User: A methionine, one of two side by side on a helix, marks this site on the HPr domain-containing protein from Coriobacteriia.

The target sequence is: MVELPCEITDPLGLHVQLAVLLASEAARWRSRVTLEHAGRTVDAKQTLELMMLGVRTGQHVVVRVEGADEATASVAIEKLLKTF

The starting nanobody is: EVQLVESGGGVVQPGGSLRLSCAASGFTLKNFIMYWYRQAAGIERELIAAIDNRDSTAYVDSVKGRFTISRDNSENTMYLQMNSLRAEDTGLYYCARLDIYRIGGRILVSEIWGQGTLVTVSS

This is the structural model for those sequences.
Amino acid sequence: MVELPCEITDPLGLHVQLAVLLASEAARWRSRVTLEHAGRTVDAKQTLELMMLGVRTGQHVVVRVEGADEATASVAIEKLLKTF
Amino acid sequence: EVQLVESGGGVVQPGGSLRLSCAASGFTLKNFIMYWYRQAAGIERELIAAIDNRDSTAYVDSVKGRFTISRDNSENTMYLQMNSLRAEDTGLYYCARLDIYRIGGRILVSEIWGQGTLVTVSS
């Protein structure tokens, strides 16, 4: 399992465009991808679940990648998260 | 043409209830994921609830258990039932359709918003 801590810096937080980007990237991989914020964990492959967390600018999340392809998947997902 | 028109806003006391309506025209509402947002004065719009084309619903924690999103496909209308209203629920309530397109390697989001309906919760 790979853990990817991230601060959301986009002025609109984890809004629909960022949620779509993360869900689309996560869906490319066989690994389970989850995002945790404030004690709640959701499936990061589900755009709506990501949006419903209500993550605002300056808040922190932890993305977790676990599965057979977790090493490769986590590199790709981390690269995307650095643009958030 | 595509339009969303919200109605049902008003003034209520804390603990009261309101039902908001979102009438869709120019498209079939059941074919899209539909959203409710709200905006308090001086703050950006916040997502509060959604319903997908399979009637699966989702809510943010601040409204979960108090608000219920639903739709009537024969009326082409979405609803937000708001119970146990609090002063912090005061704001302008919008319904929205957010379409997600994949064109090549690009993701685009098209947004259709209503004009909003005002909800005031005051003692």
């Amino acid at each position: 399992m790979v853990e990817l801590p991230c601060e959301i810096t986009d002025p609109l937080g984890l809004h629909v465009q960022l949620a779509v980007l993360l869900a689309s990237e996560a869906a490319r991989w066989r690994s389970r991808v989850t995002l945790e914020h404030a004690g709640r964990t959701v499936d990061a492959k589900q755009t709506l679940e990501l949006m419903m967390l209500g993550v605002r600018t300056g808040q922190h999340v932890v993305v977790r990648v676990e599965g057979a392809d977790e090493a490769t998947a986590s590199v790709a997902i981390e690269k995307l998260l650095k643009t958030f | 043409e595509v339009q969303l028109v919200e109605s049902g806003g008003g003034v209520v006391q804390p603990g009261g209830s309101l039902r908001l309506s979102c009438a869709a025209s120019g498209f079939t509402l059941k074919n899209f994921i539909m959203y409710w947002y709200r905006q308090a004065a001086g703050i950006e719009r916040e997502l509060i609830a959604a319903i997908d084309n399979r009637d699966s619903t989702a809510y943010v924690d601040s409204v979960k258990g108090r608000f219920t999103i639903s739709r009537d496909n024969s009326e082409n209308t979405m609803y937000l039932q708001m119970n146990s209203l609090r002063a912090e629920d005061t704001g302008l309530y919008y319904c929205a359709r957010l379409d997600i397109y994949r064109i090549g390697g690009r993701i685009l989001v098209s947004e259709i918003w209503g004009q909003g309906t005002l909800v005031t919760v005051s003692s």

How do they meet?

Advisor: Binder Tyr35 and Leu47 rest on that methionine, target Met51, while binder Leu47, Ala50, Ala58 and Val60 together cover target Leu48 and Met52. The binder's CDR3 loop lies along target Val16, Gln17, Val20, Leu21 and Ser24. Framework Glu46 and Asp61 form salt bridges with target Arg56 and Arg40. Numbering is sequential along each chain, not an antibody scheme. All structures and binding changes here are computed, and none is confirmed by measurement.

User: What happens with tyrosine in place of binder Arg102 and phenylalanine in place of Val109?

Advisor: Predicted binding is about the same, so the starting design remains the current lead. Tyr102 keeps the hydrogen bond to target Ser24, and position 109 trades target Val16 for Val20 while retaining Gln17. Binder Glu111 gains a hydrogen bond to target Gln17, but binder Ile107 leaves Val20, so gains and losses may cancel.

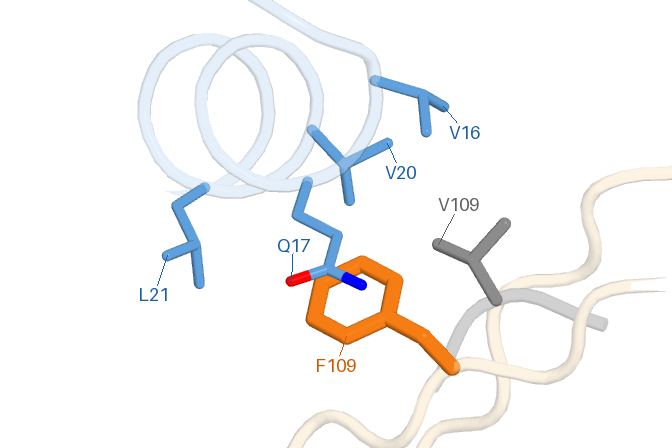
Phenylalanine in place of Val109 near target Val16, Gln17, Val20 and Leu21, with the old side chain gray, the new orange and target residues blue. Dashes in these pictures mark polar contacts in a single prediction; the discussion ignores those that don't recur across predictions.

User: And phenylalanine in place of binder Ala50?

Advisor: This swap is expected to reduce affinity. The small CDR2 alanine sits against target Leu48, and the variant cannot be placed reliably. A ring may be too bulky there.

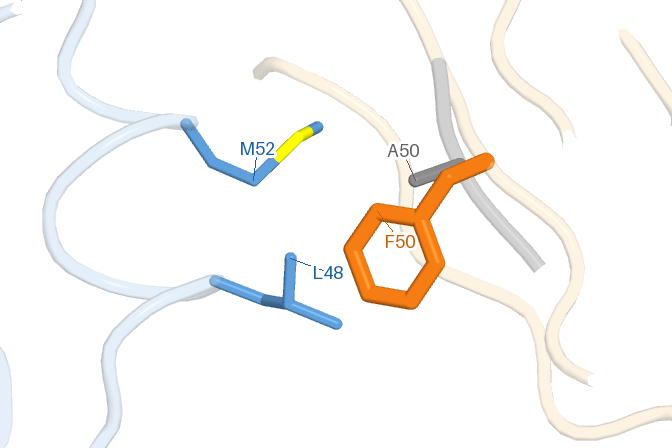
Phenylalanine in place of Ala50, with target Leu48 and Met52.

User: What about arginine in place of Ala50?

Advisor: It too is predicted to diminish binding. Again no dependable pose emerges. Two chemically different large residues both fare worse, suggesting limited room beside target Leu48, and alanine stays.

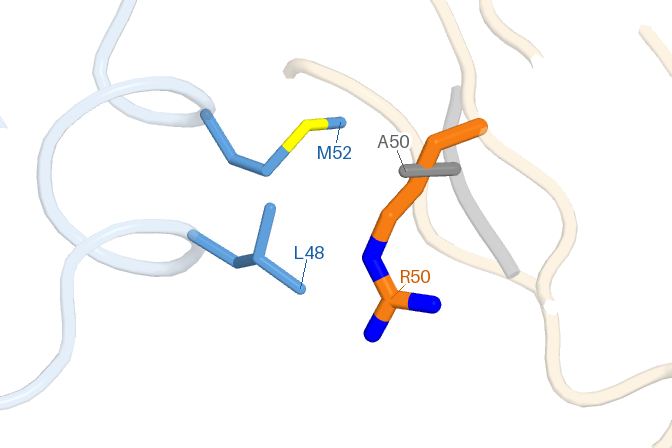
Arginine in place of Ala50, with target Leu48 and Met52.

User: Suppose the binder has arginine in place of Ala58 and tyrosine in place of Arg102?

Advisor: The pair is expected to enhance affinity, and this variant becomes the current lead. In CDR2, Arg58 keeps alanine's contacts with target Leu48 and Met52 and adds a salt bridge to Glu49. Its long stem and charged tip suit a greasy patch with an acidic edge. Tyr102 loses the hydrogen bond to target Ser24, only grazing it and Val20. Neither swap can take the credit alone.

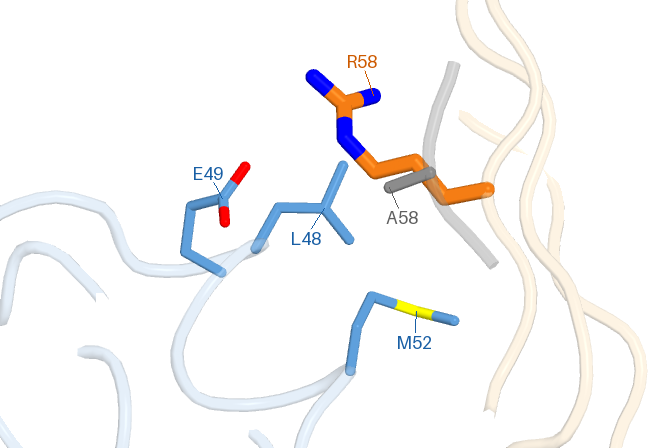
Arginine in place of Ala58, with target Leu48, Glu49 and Met52.

User: How about leucine in place of binder Val109 and tyrosine in place of Glu111?

Advisor: Together they are predicted to diminish binding, and both are dropped. Leucine meets target Val16 and Gln17 as valine does, and either residue at 111 merely brushes Val16. The contacts do not explain the loss.

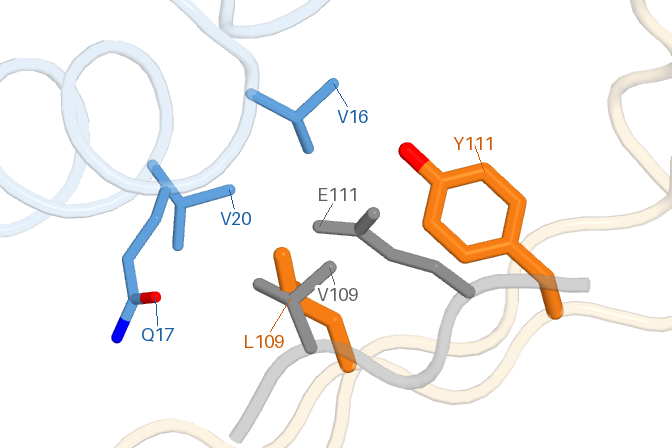
Leucine in place of Val109 and tyrosine in place of Glu111, with target Val16, Gln17 and Val20.

User: What does glycine in place of binder Leu98 do?

Advisor: It is expected to reduce affinity sharply. This CDR3 leucine presses against target Val16, and without it the binder has no reliable placement. Glycine removes the hydrophobic side chain and may also loosen the loop.

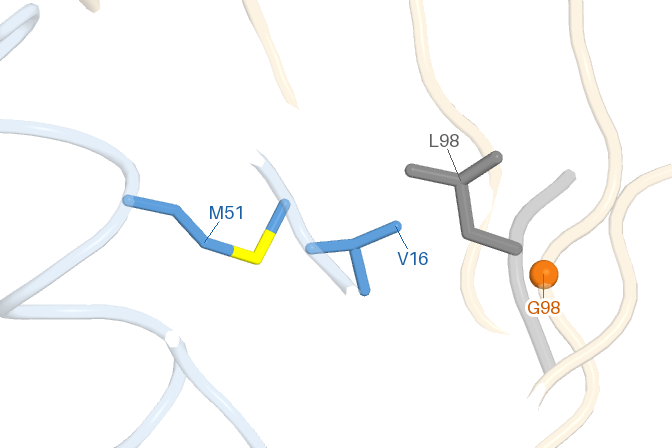
Glycine in place of Leu98, with target Val16 and Met51.

User: And glutamate in place of binder Ile107?

Advisor: Diminished binding is predicted, so isoleucine stays. Glutamate keeps the CDR3 contact with target Val20 and adds a hydrogen bond to Ser24. That bond may not repay the cost of drawing a charge out of water onto a largely nonpolar surface.

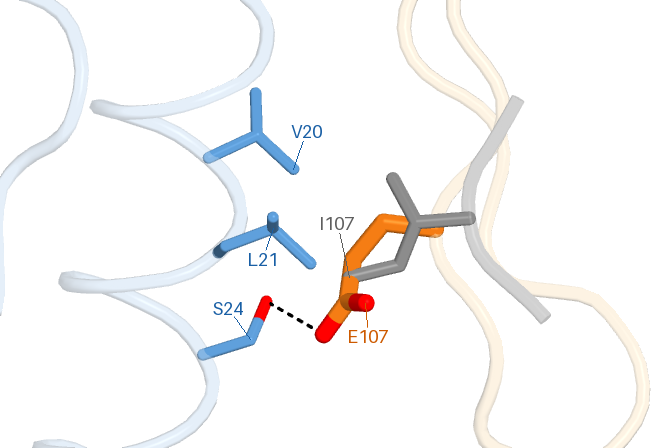
Glutamate in place of Ile107, with target Val20, Leu21 and Ser24.

User: What of tryptophan in place of binder Arg58 with leucine in place of Ile100?

Advisor: These swaps are predicted to diminish binding greatly. In the current lead, Arg58 engages target Leu48, Glu49 and Met52, and CDR3's Ile100 touches target Val20. The variant has no trustworthy pose. Tryptophan cannot form the salt bridge and leucine branches differently, but their effects cannot be separated.

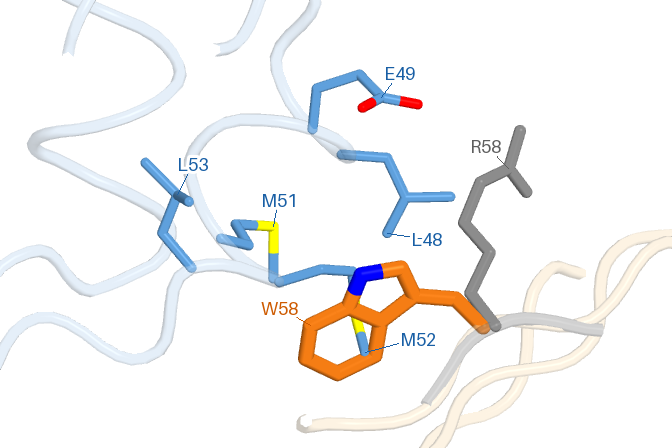
Tryptophan in place of Arg58, laid onto the earlier design's pose, with target Leu48, Glu49, Met51, Met52 and Leu53.

User: How does the binder fare with serine in place of Leu29 and asparagine in place of Asp55?

Advisor: The combination is predicted to boost binding and becomes the current lead. Neither position, in CDR1 and CDR2 respectively, touches the target steadily before or after. Elsewhere, binder Ile33 gains contacts with target Thr47, Leu48 and Met51. Binder Glu46 and Asp61 lose their salt bridges, and Ile107 leaves target Val20. The swaps may act indirectly by reseating the loops, though which one matters is unknown.

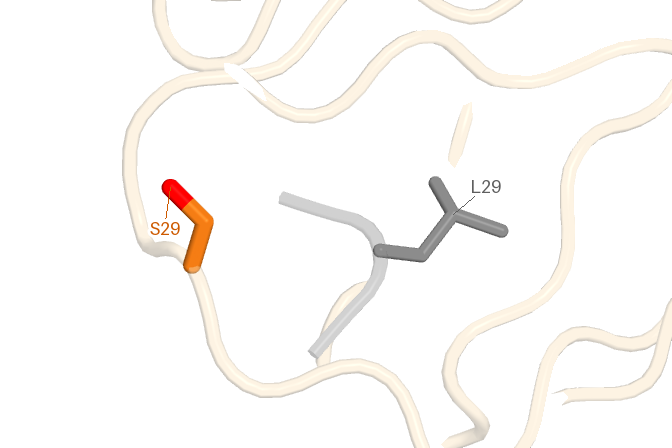
Serine in place of Leu29, with the old binder laid onto the variant's pose and no target residue close enough to draw.

User: What about leucine in place of binder Tyr35 and phenylalanine in place of Asp52?

Advisor: A large reduction in affinity is expected, so neither is kept. Tyr35 in CDR1 spans target Val16 and Met51, while Asp52 in CDR2 hardly reaches target Leu48. The variant's pose is uncertain. Losing a ring that links two parts of the site could be costly, as could the added bulk at binder position 52.

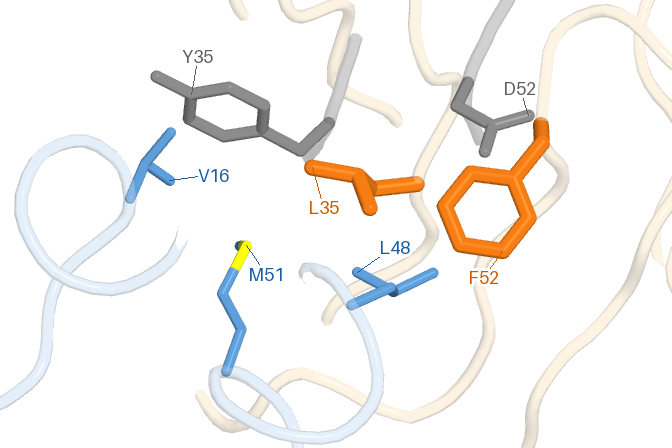
Leucine in place of Tyr35 and phenylalanine in place of Asp52, with target Val16, Leu48 and Met51.

User: And phenylalanine in place of binder Val109 by itself?

Advisor: This swap is expected to enhance affinity, and it joins the current lead. Valine at this stage contacts only target Gln17, whereas the ring also reaches Val20 and Leu21, plausibly burying more hydrophobic surface. Its earlier pairing with Tyr102 shows no predicted gain, so the surrounding design seems to matter.

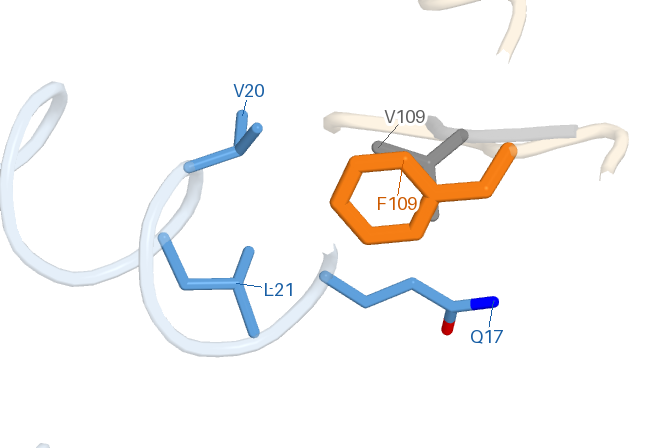
Phenylalanine in place of Val109, with target Gln17, Val20 and Leu21.

User: What follows from histidine in place of that Phe109?

Advisor: It is predicted to diminish binding steeply. Histidine retains target Gln17 but loses Val20 and Leu21. A smaller, more polar ring apparently serves this hydrophobic pair poorly.

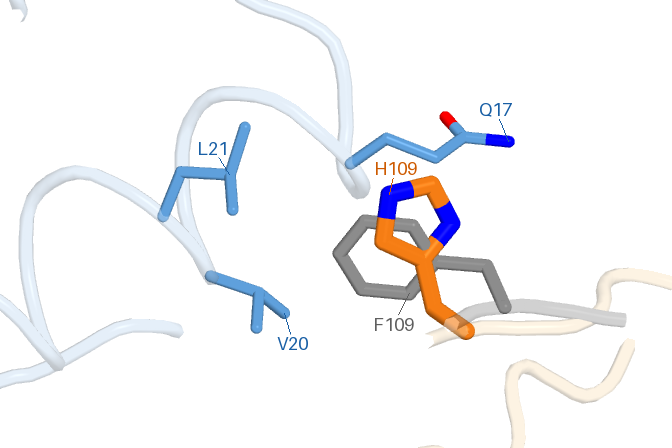
Histidine in place of Phe109, with target Gln17, Val20 and Leu21.

User: How about alanine in place of binder Arg58 and arginine in place of Ser110?

Advisor: Expected affinity holds roughly steady, and the current lead stands. Alanine gives up target Glu49 but still meets Leu48 and Met52. Position 110 in CDR3 makes no lasting contact either way. The salt bridge may be dispensable, unless the second swap compensates.

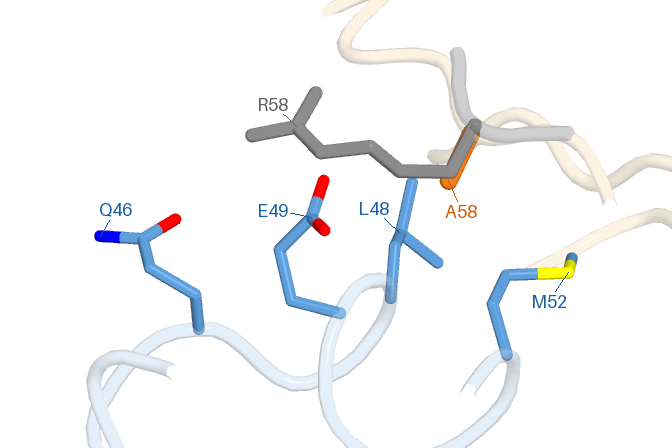
Alanine in place of Arg58, with target Gln46, Leu48, Glu49 and Met52.

User: And glycine in place of binder Tyr59?

Advisor: Little change in binding is predicted, and tyrosine stays. Either residue at this CDR2 position only skims target Met52, so the ring seems to add little to the interface.

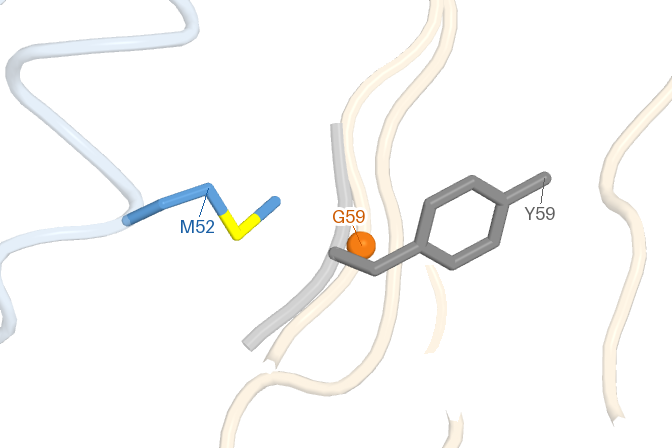
Glycine in place of Tyr59, with target Met52.

User: What happens with phenylalanine in place of binder Ala50 and isoleucine in place of Tyr102?

Advisor: They are expected to reduce affinity severely. Phe50 presses on target Leu48, Met51 and Met52, which alanine now only brushes. However, binder Ile33 and Tyr35 lose target Met51, and binder Leu47 loses Met52. The ring may wedge its neighbors away, consistent with the other swaps at 50. Ile102 also loses tyrosine's faint contacts with target Val20 and Ser24, so it may share the blame.

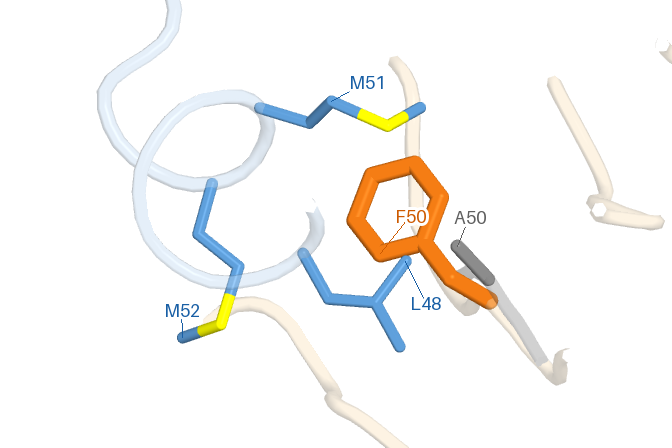
Phenylalanine in place of Ala50, with target Leu48, Met51 and Met52.

User: What does alanine in place of binder Arg58 do alone?

Advisor: Predicted binding is essentially unchanged, and arginine is retained. The bridge to target Glu49 disappears while contacts with Leu48 and Met52 persist. With the swap isolated, that bridge appears to contribute little in this design.

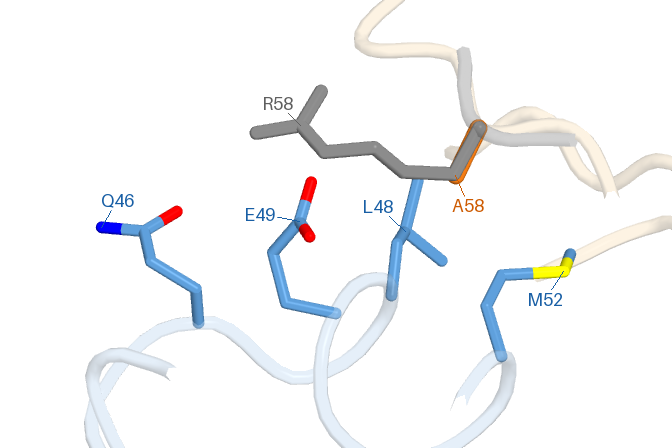
Alanine in place of Arg58, beside target Gln46, Leu48, Glu49 and Met52.

User: And tyrosine in place of binder Phe32?

Advisor: No clear shift in affinity is expected, so the swap is not adopted. Neither ring at this CDR1 position has a sustained target contact.

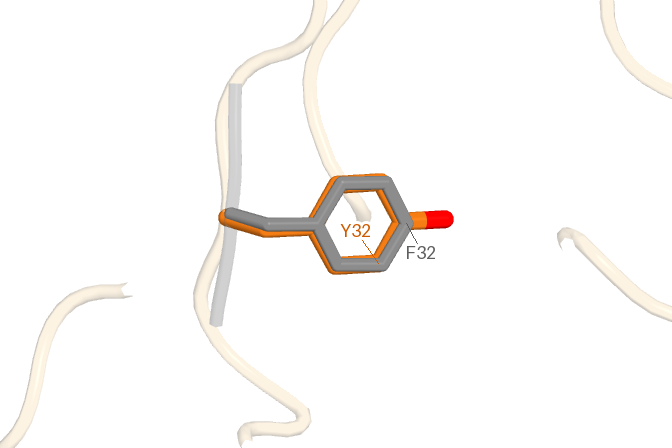
Tyrosine in place of Phe32, with no target residue close enough to draw.

User: What about methionine in place of binder Tyr59 and glutamine in place of Glu111?

Advisor: The variant is predicted to bind about as well as the current lead, which stays. Position 59 still grazes target Met52. Gln111 loses the hydrogen bond to target Gln17, only brushing it and Val16. Binder Ile33 and Ala50 gain contacts with target Val16 and Met51 respectively, perhaps offsetting that loss.

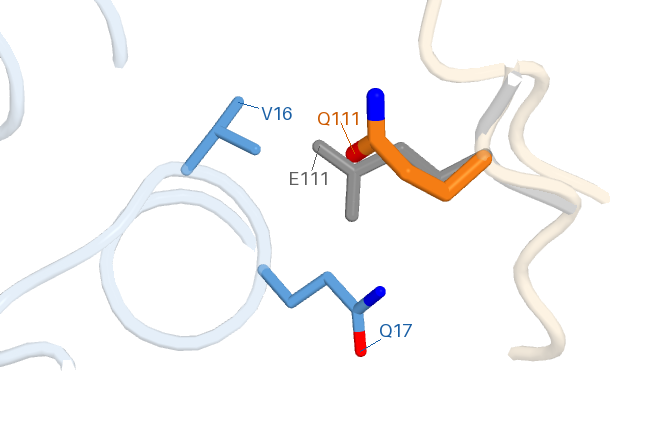
Glutamine in place of Glu111, with target Val16 and Gln17.

User: And phenylalanine in place of binder Tyr102?

Advisor: Expected affinity stays level, and tyrosine remains. Tyrosine lightly touches target Val20 and Ser24, and phenylalanine only Ser24, so the hydroxyl seems unimportant here.

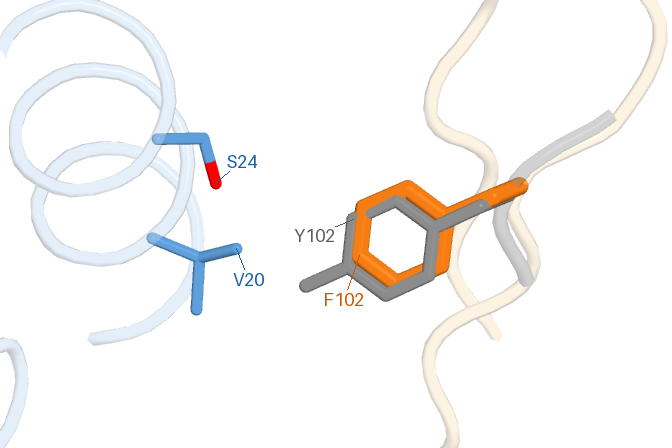
Phenylalanine in place of Tyr102, with target Val20 and Ser24.

User: Which design comes out best overall?

Advisor: It carries Ser29, Asn55, Arg58, Tyr102 and Phe109. Together these swaps are predicted to boost binding greatly over the start, with a confidently modelled interface.

Its sequence is: EVQLVESGGGVVQPGGSLRLSCAASGFTSKNFIMYWYRQAAGIERELIAAIDNRNSTRYVDSVKGRFTISRDNSENTMYLQMNSLRAEDTGLYYCARLDIYYIGGRILFSEIWGQGTLVTVSS

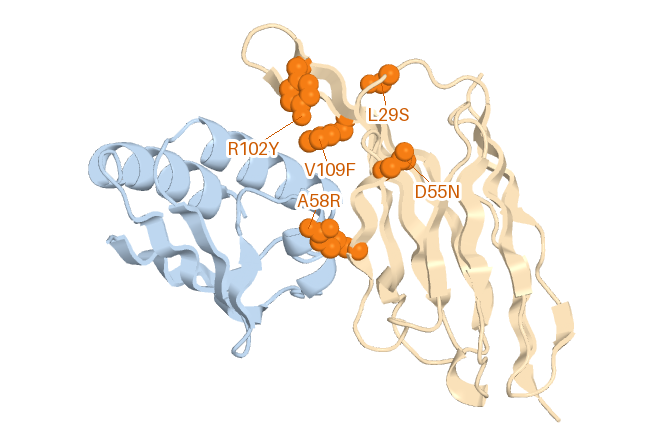
The whole final complex, with the target pale blue, the binder pale orange and side chains that differ from the start as orange spheres.

User: What does this target want from a binder?

Advisor: The predictions favor hydrophobic cover over two helical patches. On target Val16, Gln17, Val20 and Leu21, that comes from the binder's aliphatic Leu98, Ile100 and Ile107 and a large nonpolar ring at 109. Single swaps support Leu98 and Phe109 most strongly. On target Leu48, Met51 and Met52, it comes from binder Ile33, aromatic Tyr35, Leu47 and either arginine or alanine at 58, with a small residue at 50.

Polar links from binder Arg58 to target Glu49 and binder Glu111 to target Gln17 look less important, while the final bridge from binder Glu44 to target Arg56 is untested. The predictions also favor keeping binder Ser29 and Asn55 together, although neither makes steady contact. They disfavor bulk at 50, glycine at 98, glutamate at 107 and histidine at 109, as well as Leu35 paired with Phe52, Trp58 with Leu100, and Leu109 with Tyr111 in the binder.